# Redesigning strand contacts on a bacterial heptose bisphosphate phosphatase

The target is D,D-heptose 1,7-bisphosphate phosphatase from Bacteria, possibly a single domain of it. The enzyme takes part in making a sugar precursor of lipopolysaccharide. The binder is a 72-residue minibinder.

Target sequence: MKTIVLDRDGVINQDSDDYIKSAEEFVPIAGSIEAIAKLSAAGFRVFIATNQSGLARKYFDEDILSEIHHLLCSMVEQLGGTIDGIFYCPHHPDDNCNCRKPRIGLLEQIESEFACELAGSYFVGDSLNDIQVAEAFGCKPILVRTGKGTLTESVLESNGVADVRVYENLSSAIADILEV

Starting design: MKEIELENFKLIDGRTPEYAAGTDDSKPRKYFAKAEYIDDGETKTSLARIFQYKDGTVYVKVPGLEEVEIEL

Computed backbone of the complex, before any changes:
């Protein structure tokens, strides 16, 4: 079965330097919900791997985060798709945990919970953390220019990283993956 | 174990688990699952929230219906 891993903020929804702290602040990027529904219809299992340090910073709690994820899943379900699992790191960057991207703990948890292998799967992100975790786990990194992606693209070019596909947004990336 | 009647709704395959990384068993496992139910003679669907506690207690919240506690 085909699998894909998506970052949330800056890929699916508009990023915010002030965090996404409520369902009202969760604004999908144009085409992202439709792209997820298309992946699901094409037989992909779709996983989300997201760093959510706002929990550790106490800007919101897990009930609020669950409400945001409920809204996201509801939007995808309205288009006939499904998100197969949502995995998040609740830690502060200073906690030195194993799960905050670019560390691989979120991807290990996906493999454990779904008894799957993510090596060789696409990983779509907007930040350097996404590219690094994808490479560390043997995934195929894809960069989108939404969110922090334009800045990330510049950093990758400066570091001589050549083997990352870049797209304007999730919709464009998924259209190419599905050859539509 | 309490037998739970689901006459008002039916849960469909395709549960979406939601997990914090490094989760221990002190917190409920959370899922989203598609529910079908009859409202005024019409079949409707919505995404239910499911909370599964370590002691076997399960709560199901279907938007527009009252929260249901079930045992599994």
């Amino acid at each position: 079965m085909k699998t894909i891993v998506l970052d949330r903020d800056g890929v699916i929804n508009q990023d915010s330097d002030d965090y996404i702290k409520s369902a009202e602040e969760f604004v999908p990027i144009a085409g992202s919900i439709e792209a997820i529904a298309k992946l699901s219809a094409a037989g992909f299992r779709v996983f989300i791997a997201t760093n959510q340090s706002g929990l550790a910073r106490k800007y919101f709690d897990e009930d609020i985060l669950s409400e945001i994820h409920h809204l996201l899943c509801s939007m995808v379900e309205q288009l006939g798709g499904t998100i197969d699992g949502i995995f998040y790191c609740p830690h502060h960057p200073d906690d030195n945990c194993n799960c905050r991207k670019p560390r691989i703990g979120l991807l290990e948890q996906i493999e454990s919970e779904f008894a799957c292998e993510l090596a060789g799967s696409y990983f779509v992100g907007d930040s350097l953390n996404d590219i690094q975790v994808a490479e560390a786990f043997g995934c195929k990194p894809i960069l989108v220019r939404t969110g922090k992606g334009t800045l990330t693209e510049s950093v990758l070019e400066s570091n001589g990283v050549a083997d990352v596909r870049v797209y304007e947004n999730l919709s464009s990336a998924i259209a190419d993956i599905l050859e539509v | 174990m309490k037998e739970i009647e689901l006459e008002n709704f039916k849960l469909i395959d395709g549960r979406t688990p939601e997990y914090a990384a490094g989760t221990d068993d002190s917190k409920p496992r959370k899922y989203f699952a598609k529910a079908e139910y009859i409202d005024d003679g019409e079949t409707k669907t919505s995404l239910a929230r499911i909370f599964q506690y370590k002691d076997g207690t399960v709560y199901v919240k279907v938007p527009g219906l009252e929260e249901v506690e079930i045992e599994l």

All structures here are computed models, and each effect on binding is a prediction drawn from how a structure prediction model scored the interface, not a measurement.

In the starting model, the binder's second strand ran beside the target strand G85–C89. P17, Y19 and A21 made backbone hydrogen bonds to the target's I86 and Y88. The binder's third and fourth strands faced the target's helices: F32 and L47 lay against H70 and C73, while K30 paired with E62, R49 with D63 and R29 with E113. This design was the first parent. Each round changed the current parent, and a changed design became the new parent only if its predicted affinity rose.

## 1. K34E

The change K34E was predicted to be deleterious, so the parent stayed. K34, on the third strand, had only brushed the target's E77. The model gave no reliable placement for the changed design, so its new contacts can't be read. A likely reason is charge: glutamate puts a second acid near E77, where lysine offered the opposite charge.

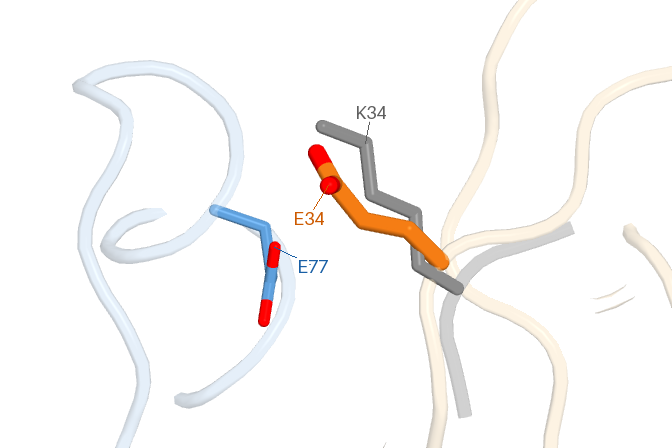
K34E laid onto the earlier design's pose, near target residue E77; the old side chain is gray, the new one orange and the target blue. The close-ups each come from a single predicted structure, whose polar contacts are dashed; a bond that most other predictions lack is treated as absent in the text.

## 2. T23V and L47N

With T23V and L47N made together, predicted affinity fell, and the parent was kept. T23, in a loop, had no steady contact with the target. L47, on the fourth strand, lay against the target's H70 and C73, and its backbone hydrogen-bonded to H70. The changed complex was not modelled with confidence. Polar asparagine probably suits that packing less well than leucine, though the pair was never separated.

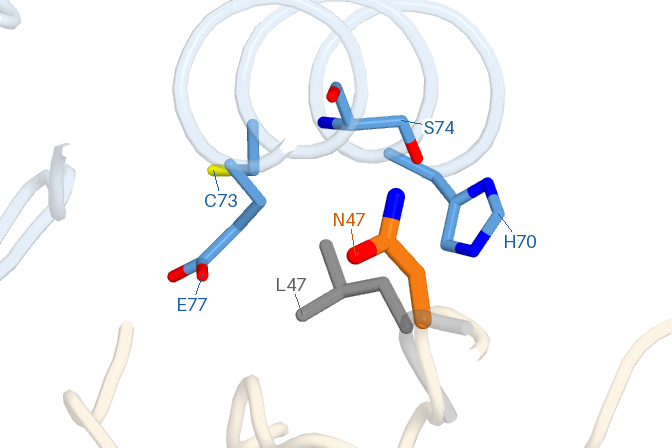
L47N laid onto the earlier design's pose, with target residues H70, C73, S74 and E77.

## 3. E18V, R29P and L47A

The changes E18V, R29P and L47A came as a set, predicted to be strongly deleterious. The parent remained. E18 had hydrogen-bonded to the target's S66 and H69, R29 had formed a salt bridge with E113, and L47 had packed on H70 and C73. No dependable pose came back. The set removed two charged side chains and trimmed a greasy one, which may explain the size of the fall, but not each change's share.

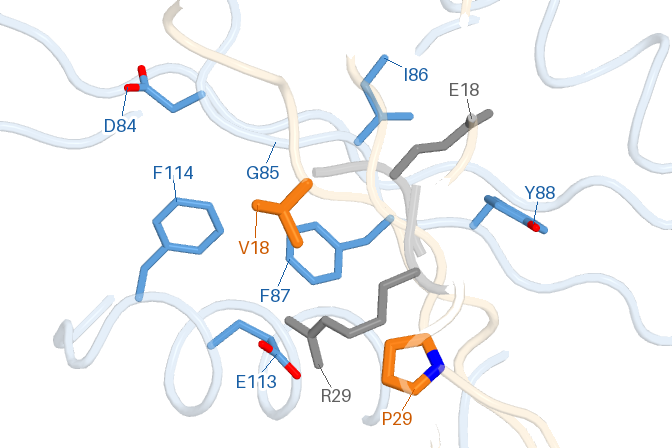
E18V and R29P, with target residues D84, G85, I86, F87, Y88, E113 and F114.

## 4. F32L

F32L, made alone, lowered predicted affinity, and the parent held. F32 sat on the third strand against the target's H69, H70 and C73. With leucine there, the model lost confidence in the complex. Leucine is also hydrophobic, so a simple loss of greasiness doesn't account for the result, and the contacts offer no clear reason.

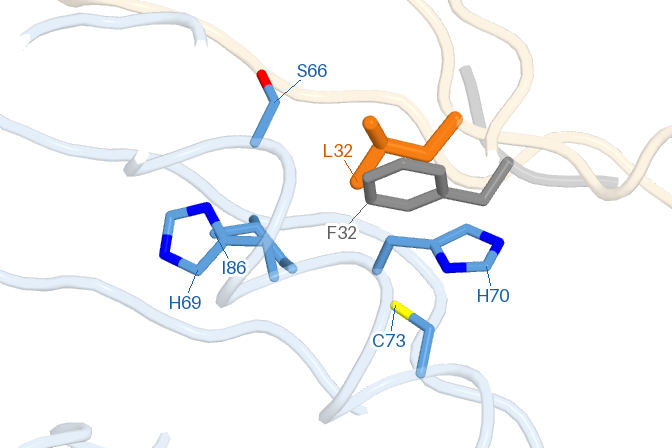
F32L, with target residues S66, H69, H70, C73 and I86.

## 5. A35V

A35V, also a single change, was predicted to be beneficial and became the new parent. Residue 35, on the third strand, had no steady target contact before or after. Elsewhere, the binder's L47 gained packing on the target's S74, and P63 gained packing on H70. Any benefit would therefore have to be indirect, and the contacts don't show how it arises.

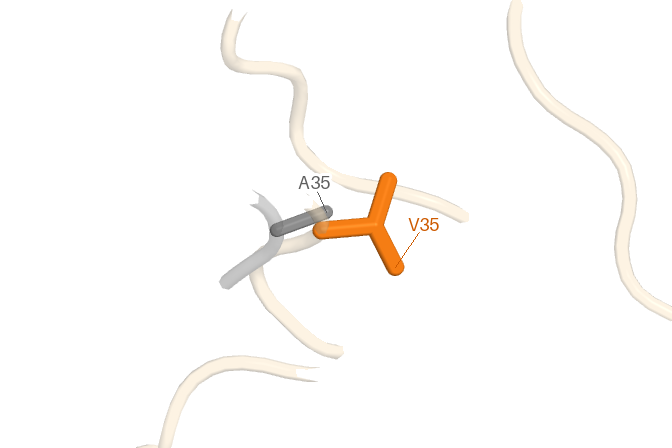
A35V, with no target residue close enough to be drawn.

## 6. E18T and R49N

For E18T with R49N, predicted affinity fell; the A35V parent stayed. E18 had hydrogen-bonded to the target's S66 and H69 and packed against Y88, whereas T18 only grazed I86. N49 kept R49's hydrogen bond to S66 but lost its salt bridge with D63 and its packing on H70. Shorter, uncharged side chains probably reach these polar helix residues less well, but the two effects can't be divided.

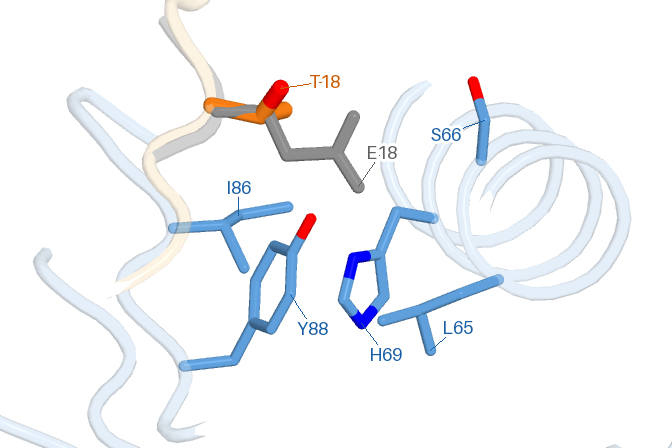
E18T, with target residues L65, S66, H69, I86 and Y88.

## 7. R15K and A21E

R15K and A21E together brought a large drop in predicted affinity, leaving the parent in place. R15 had only grazed the target's D84, and lysine keeps its positive charge. A21, in the loop after the second strand, had packed on C99 while its backbone paired with Y88. The changed design had no trustworthy pose. A bulky, charged glutamate may fit poorly where small alanine sat, though this round can't isolate it.

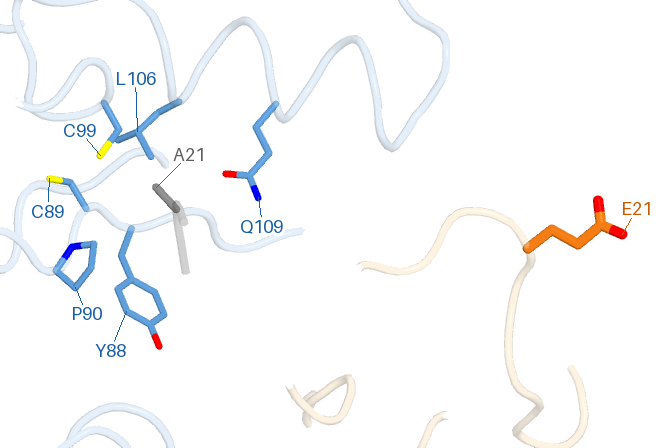
A21E laid onto the earlier design's pose, with target residues Y88, C89, P90, C99, L106 and Q109.

## 8. P17V and G22E

P17V and G22E were predicted to be beneficial as a pair, and both were carried forward. P17 had packed on the target's G85 and F114; V17 packed on E113 and F114, and its backbone now bonded to D84 as well as I86. G22 had touched nothing steadily, while E22's side chain hydrogen-bonded to the backbone of N98 and C99. Y19 moved its hydrogen bond from E113 to Q109. The new polar contacts at E22 may have helped, but credit belongs to the pair.

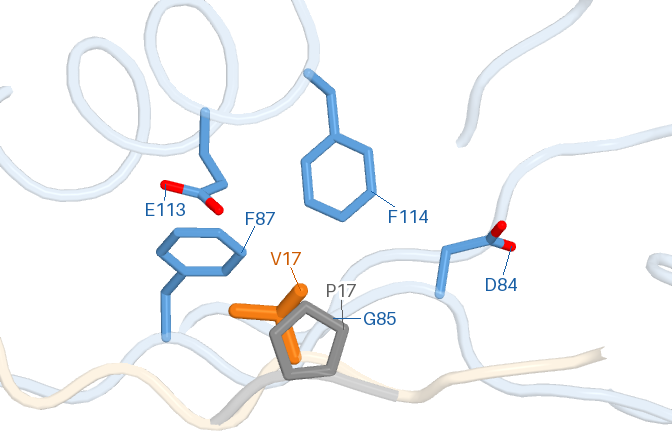
P17V, with target residues D84, G85, F87, E113 and F114.

## 9. G14T and E22K

Changing G14T and E22K together was predicted to be deleterious, so the parent kept E22. Residue 14 barely met the target's T82 in either form. K22 lost glutamate's hydrogen bonds to the backbone of N98 and C99 and only skimmed N98 and Q109. Y19 also lost its hydrogen bond to Q109. The missing bonds at position 22 are a plausible cause, with G14T's part unknown.

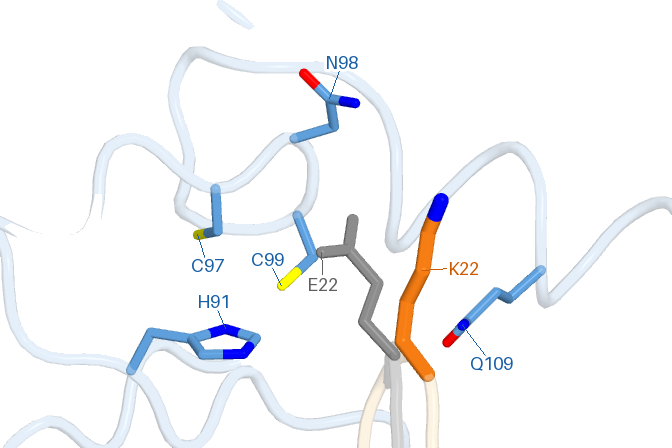
E22K, with target residues H91, C97, N98, C99 and Q109.

## 10. R29H, L47Y and R49N

Predicted affinity fell sharply when R29H, L47Y and R49N were combined, and the parent was unchanged. In it, R29 paired with the target's E113, R49 with D63, and L47 packed on H70, C73 and S74. No firm pose emerged for the changed design. Weakening positive charge opposite two acids probably cost something, but L47Y's share is unresolved.

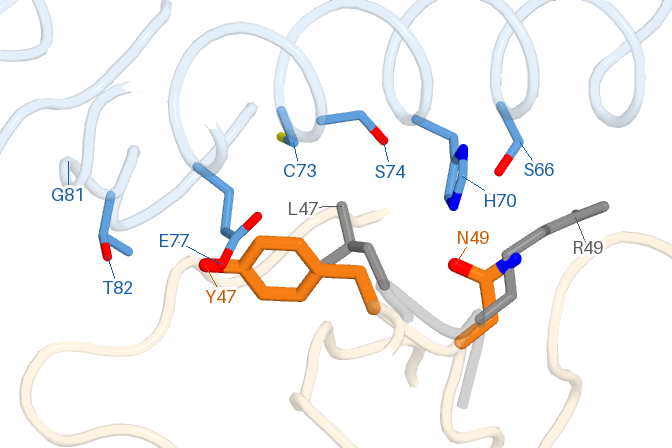
L47Y and R49N laid onto the earlier design's pose, with target residues S66, H70, C73, S74, E77, G81 and T82.

## 11. V17A and F32I

V17A with F32I lowered predicted affinity, and neither was kept. A17 retained its backbone bonds to the target's D84 and I86 but lost valine's packing on E113 and F114. I32 still packed on H69, H70 and C73, as F32 had. Y19 swapped its hydrogen bond to Q109 for one to E113. Alanine's smaller greasy surface is a reasonable suspect, though not an isolated one.

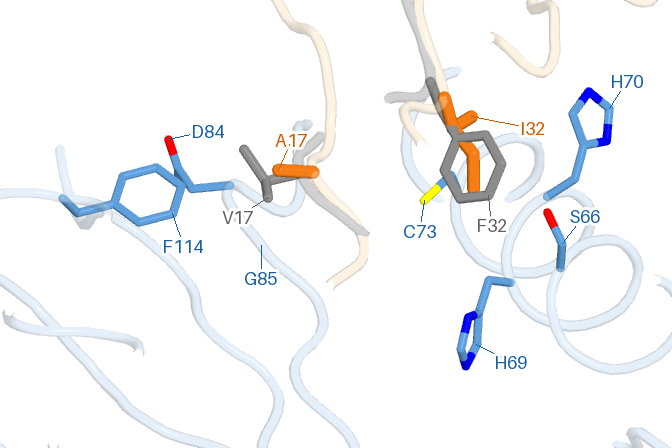
V17A and F32I, with target residues S66, H69, H70, C73, D84, G85 and F114.

## 12. R15K, Y19R and F32I

The trio R15K, Y19R and F32I was predicted to be beneficial and gave a new parent. K15 grazed the target's T82, I83 and D84 just as R15 had, and I32 again kept the packing of F32. At position 19 the backbone bonds to I86 and Y88 and the packing on F87 survived. Y19's contacts with Q109 gave way to a salt bridge between R19 and E113. That pairing of opposite charges may have contributed, but the gain belongs to all three.

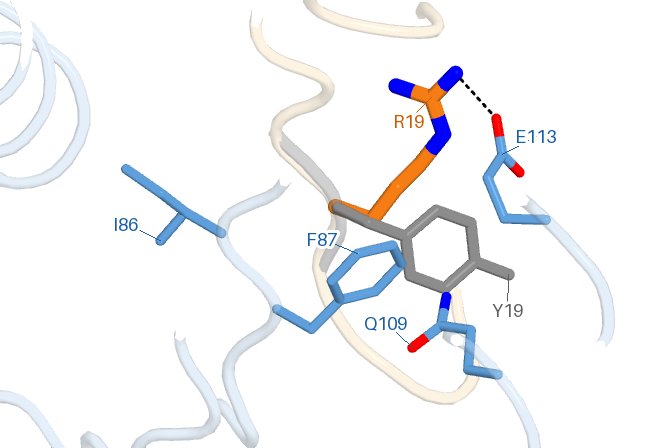
Y19R, with target residues I86, F87, Q109 and E113.

## 13. R19Y, E22Y and L47G

R19Y, E22Y and L47G together were predicted to be strongly deleterious, and the parent stood. The set gave up R19's salt bridge with the target's E113, E22's side-chain hydrogen bonds to the backbone of N98 and C99, and L47's packing on H70, C73 and S74. The model found no reliable pose. Losing charge, polar contacts and greasy surface at once could explain so large a fall, without ranking the three.

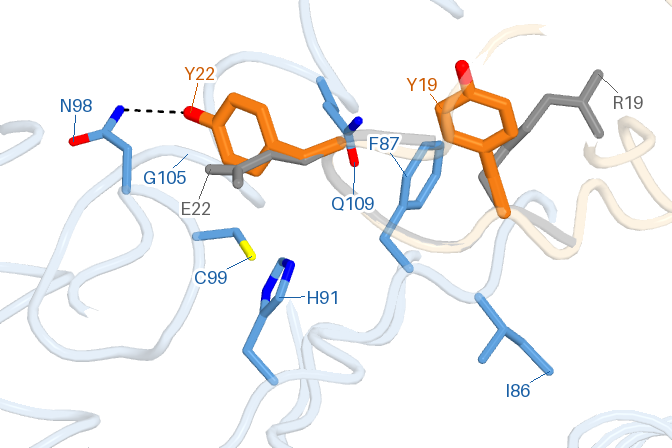
R19Y and E22Y, with target residues I86, F87, H91, N98, C99, G105 and Q109.

## 14. K30R and K54S

K30R and K54S were predicted to be neutral together, so the parent was left as it was. K30 had a salt bridge with the target's E62 and a hydrogen bond to Y88; R30 only lightly touched E62, D63 and S66. R49 lost its hydrogen bond to S66, and residue 54 met nothing steadily in either form. Arginine keeps the positive charge near these acids, which may be why the lost contacts cost little.

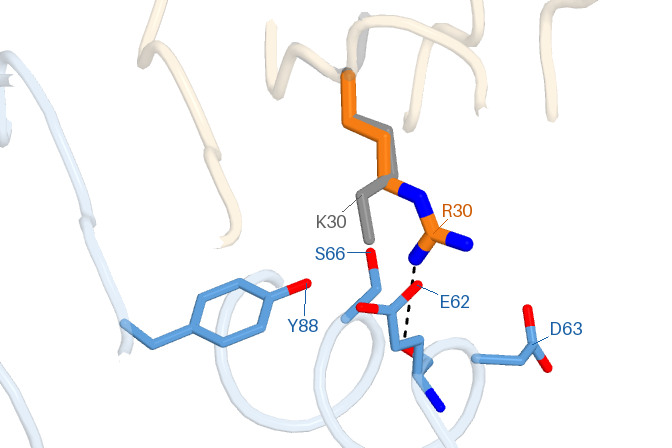
K30R, with target residues E62, D63, S66 and Y88.

## 15. A20S, F51D and L65F

With A20S, F51D and L65F, predicted affinity rose, and all three entered the parent. S20 kept A20's packing on the target's Y88 and its backbone hydrogen bond to Q109. Residues 51 and 65 had no steady target contact before or after. The binder's K27 gained a salt bridge with E62, while E22 lost its contacts with H91, N98 and C99. These mixed shifts don't settle where the gain came from.

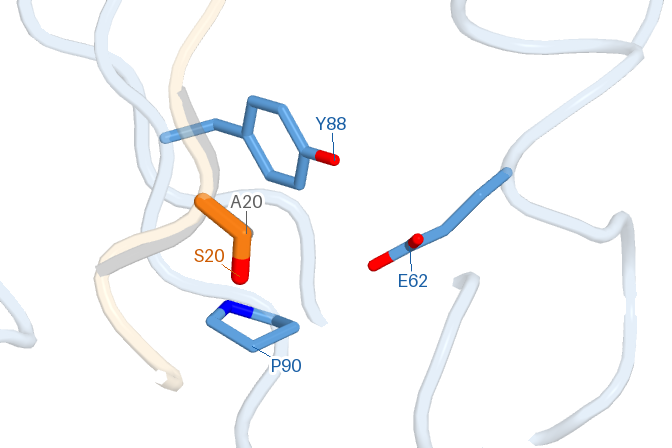
A20S, with target residues E62, Y88 and P90.

## 16. A48Q and R49L

A48Q and R49L, made together, were predicted to be deleterious, and the parent was retained. Residue 48 barely met the target's H70 in either form. L49 still packed on S66 and H70 but lost R49's salt bridge with D63. E18 gained packing on Y88, which was not enough to offset the loss. Leucine has no charge to offer D63, the likeliest reason here.

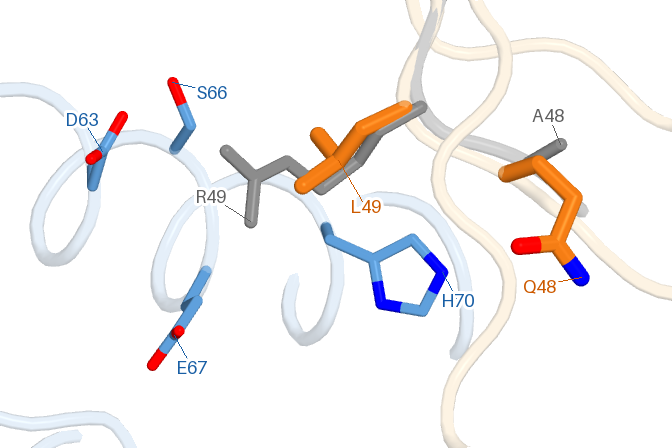
R49L and A48Q, with target residues D63, S66, E67 and H70.

## 17. T16V, V17I and R19Y

T16V, V17I and R19Y in combination caused a large fall in predicted affinity, and the parent survived. T16's side chain had hydrogen-bonded to the backbone of the target's I83, but V16 only grazed D84. I17 lost V17's packing on E113 and F114, and Y19 gave up the salt bridge with E113. R49 gained contacts with D63 and E67. The loss of polar and charged partners probably outweighed those gains, though the three changes remain entangled.

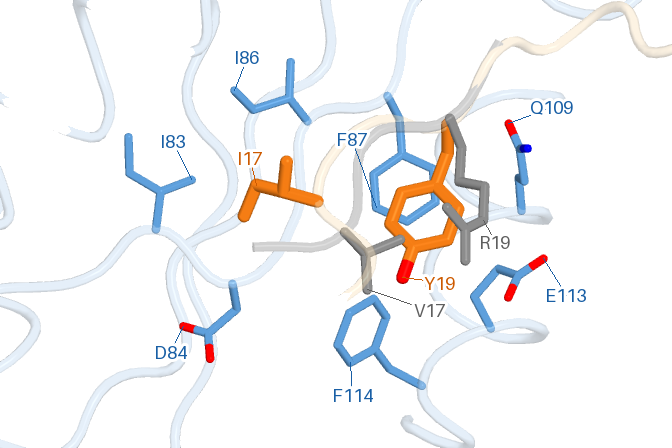
R19Y and V17I, with target residues I83, D84, I86, F87, Q109, E113 and F114.

## The best design

The parent from round 15 was the overall best, with predicted affinity far above the start and a confidently modelled interface. It carries R15K, P17V, Y19R, A20S, G22E, F32I, A35V, F51D and L65F.

Best design: MKEIELENFKLIDGKTVERSAETDDSKPRKYIAKVEYIDDGETKTSLARIDQYKDGTVYVKVPGFEEVEIEL

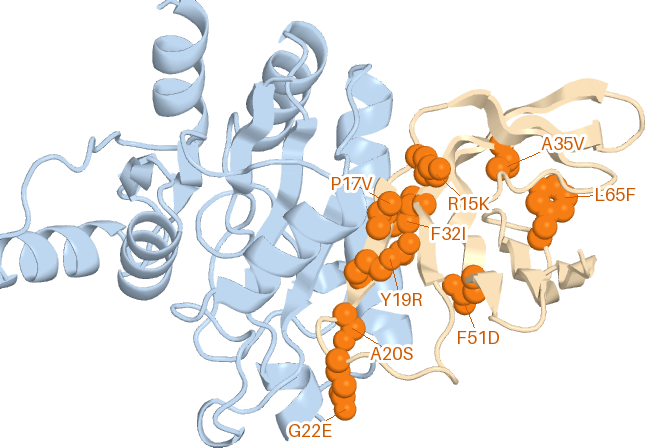
The whole final complex, target pale blue and binder pale orange, with side chains that differ from the start as orange spheres.

## What this target wants from a binder

The predictions favor a binder strand, residues 16 to 21, whose backbone pairs with the target's I86 and Y88. Along it, T16 offers a polar side chain to I83, and valine at 17 looks better suited than alanine or isoleucine, though both alternatives were tested only alongside other changes. Arginine at 19 can pair with E113, E18 can bond to S66 and H69, and small residues are favored at 20 and 21.

Facing the helices, the predictions favor greasy side chains at 32 and 47 against H69, H70 and C73. Isoleucine at 32 appeared in both a losing and a winning set, while leucine there lost on its own. At 47, every replacement for leucine came in a losing set. Positive charge is favored at 29, 30, 34 and 49, near the acids E113, E62, E77 and D63; arginine in place of lysine at 30 looked neutral.

What to avoid, then, is an acid at 34 and, with less certainty, the loss of positive charge at 29 or 49, a bulky charged residue at 21, or lysine or tyrosine in place of glutamate at 22. A35V is a reminder that a residue away from the interface can matter in the prediction without its contacts showing why.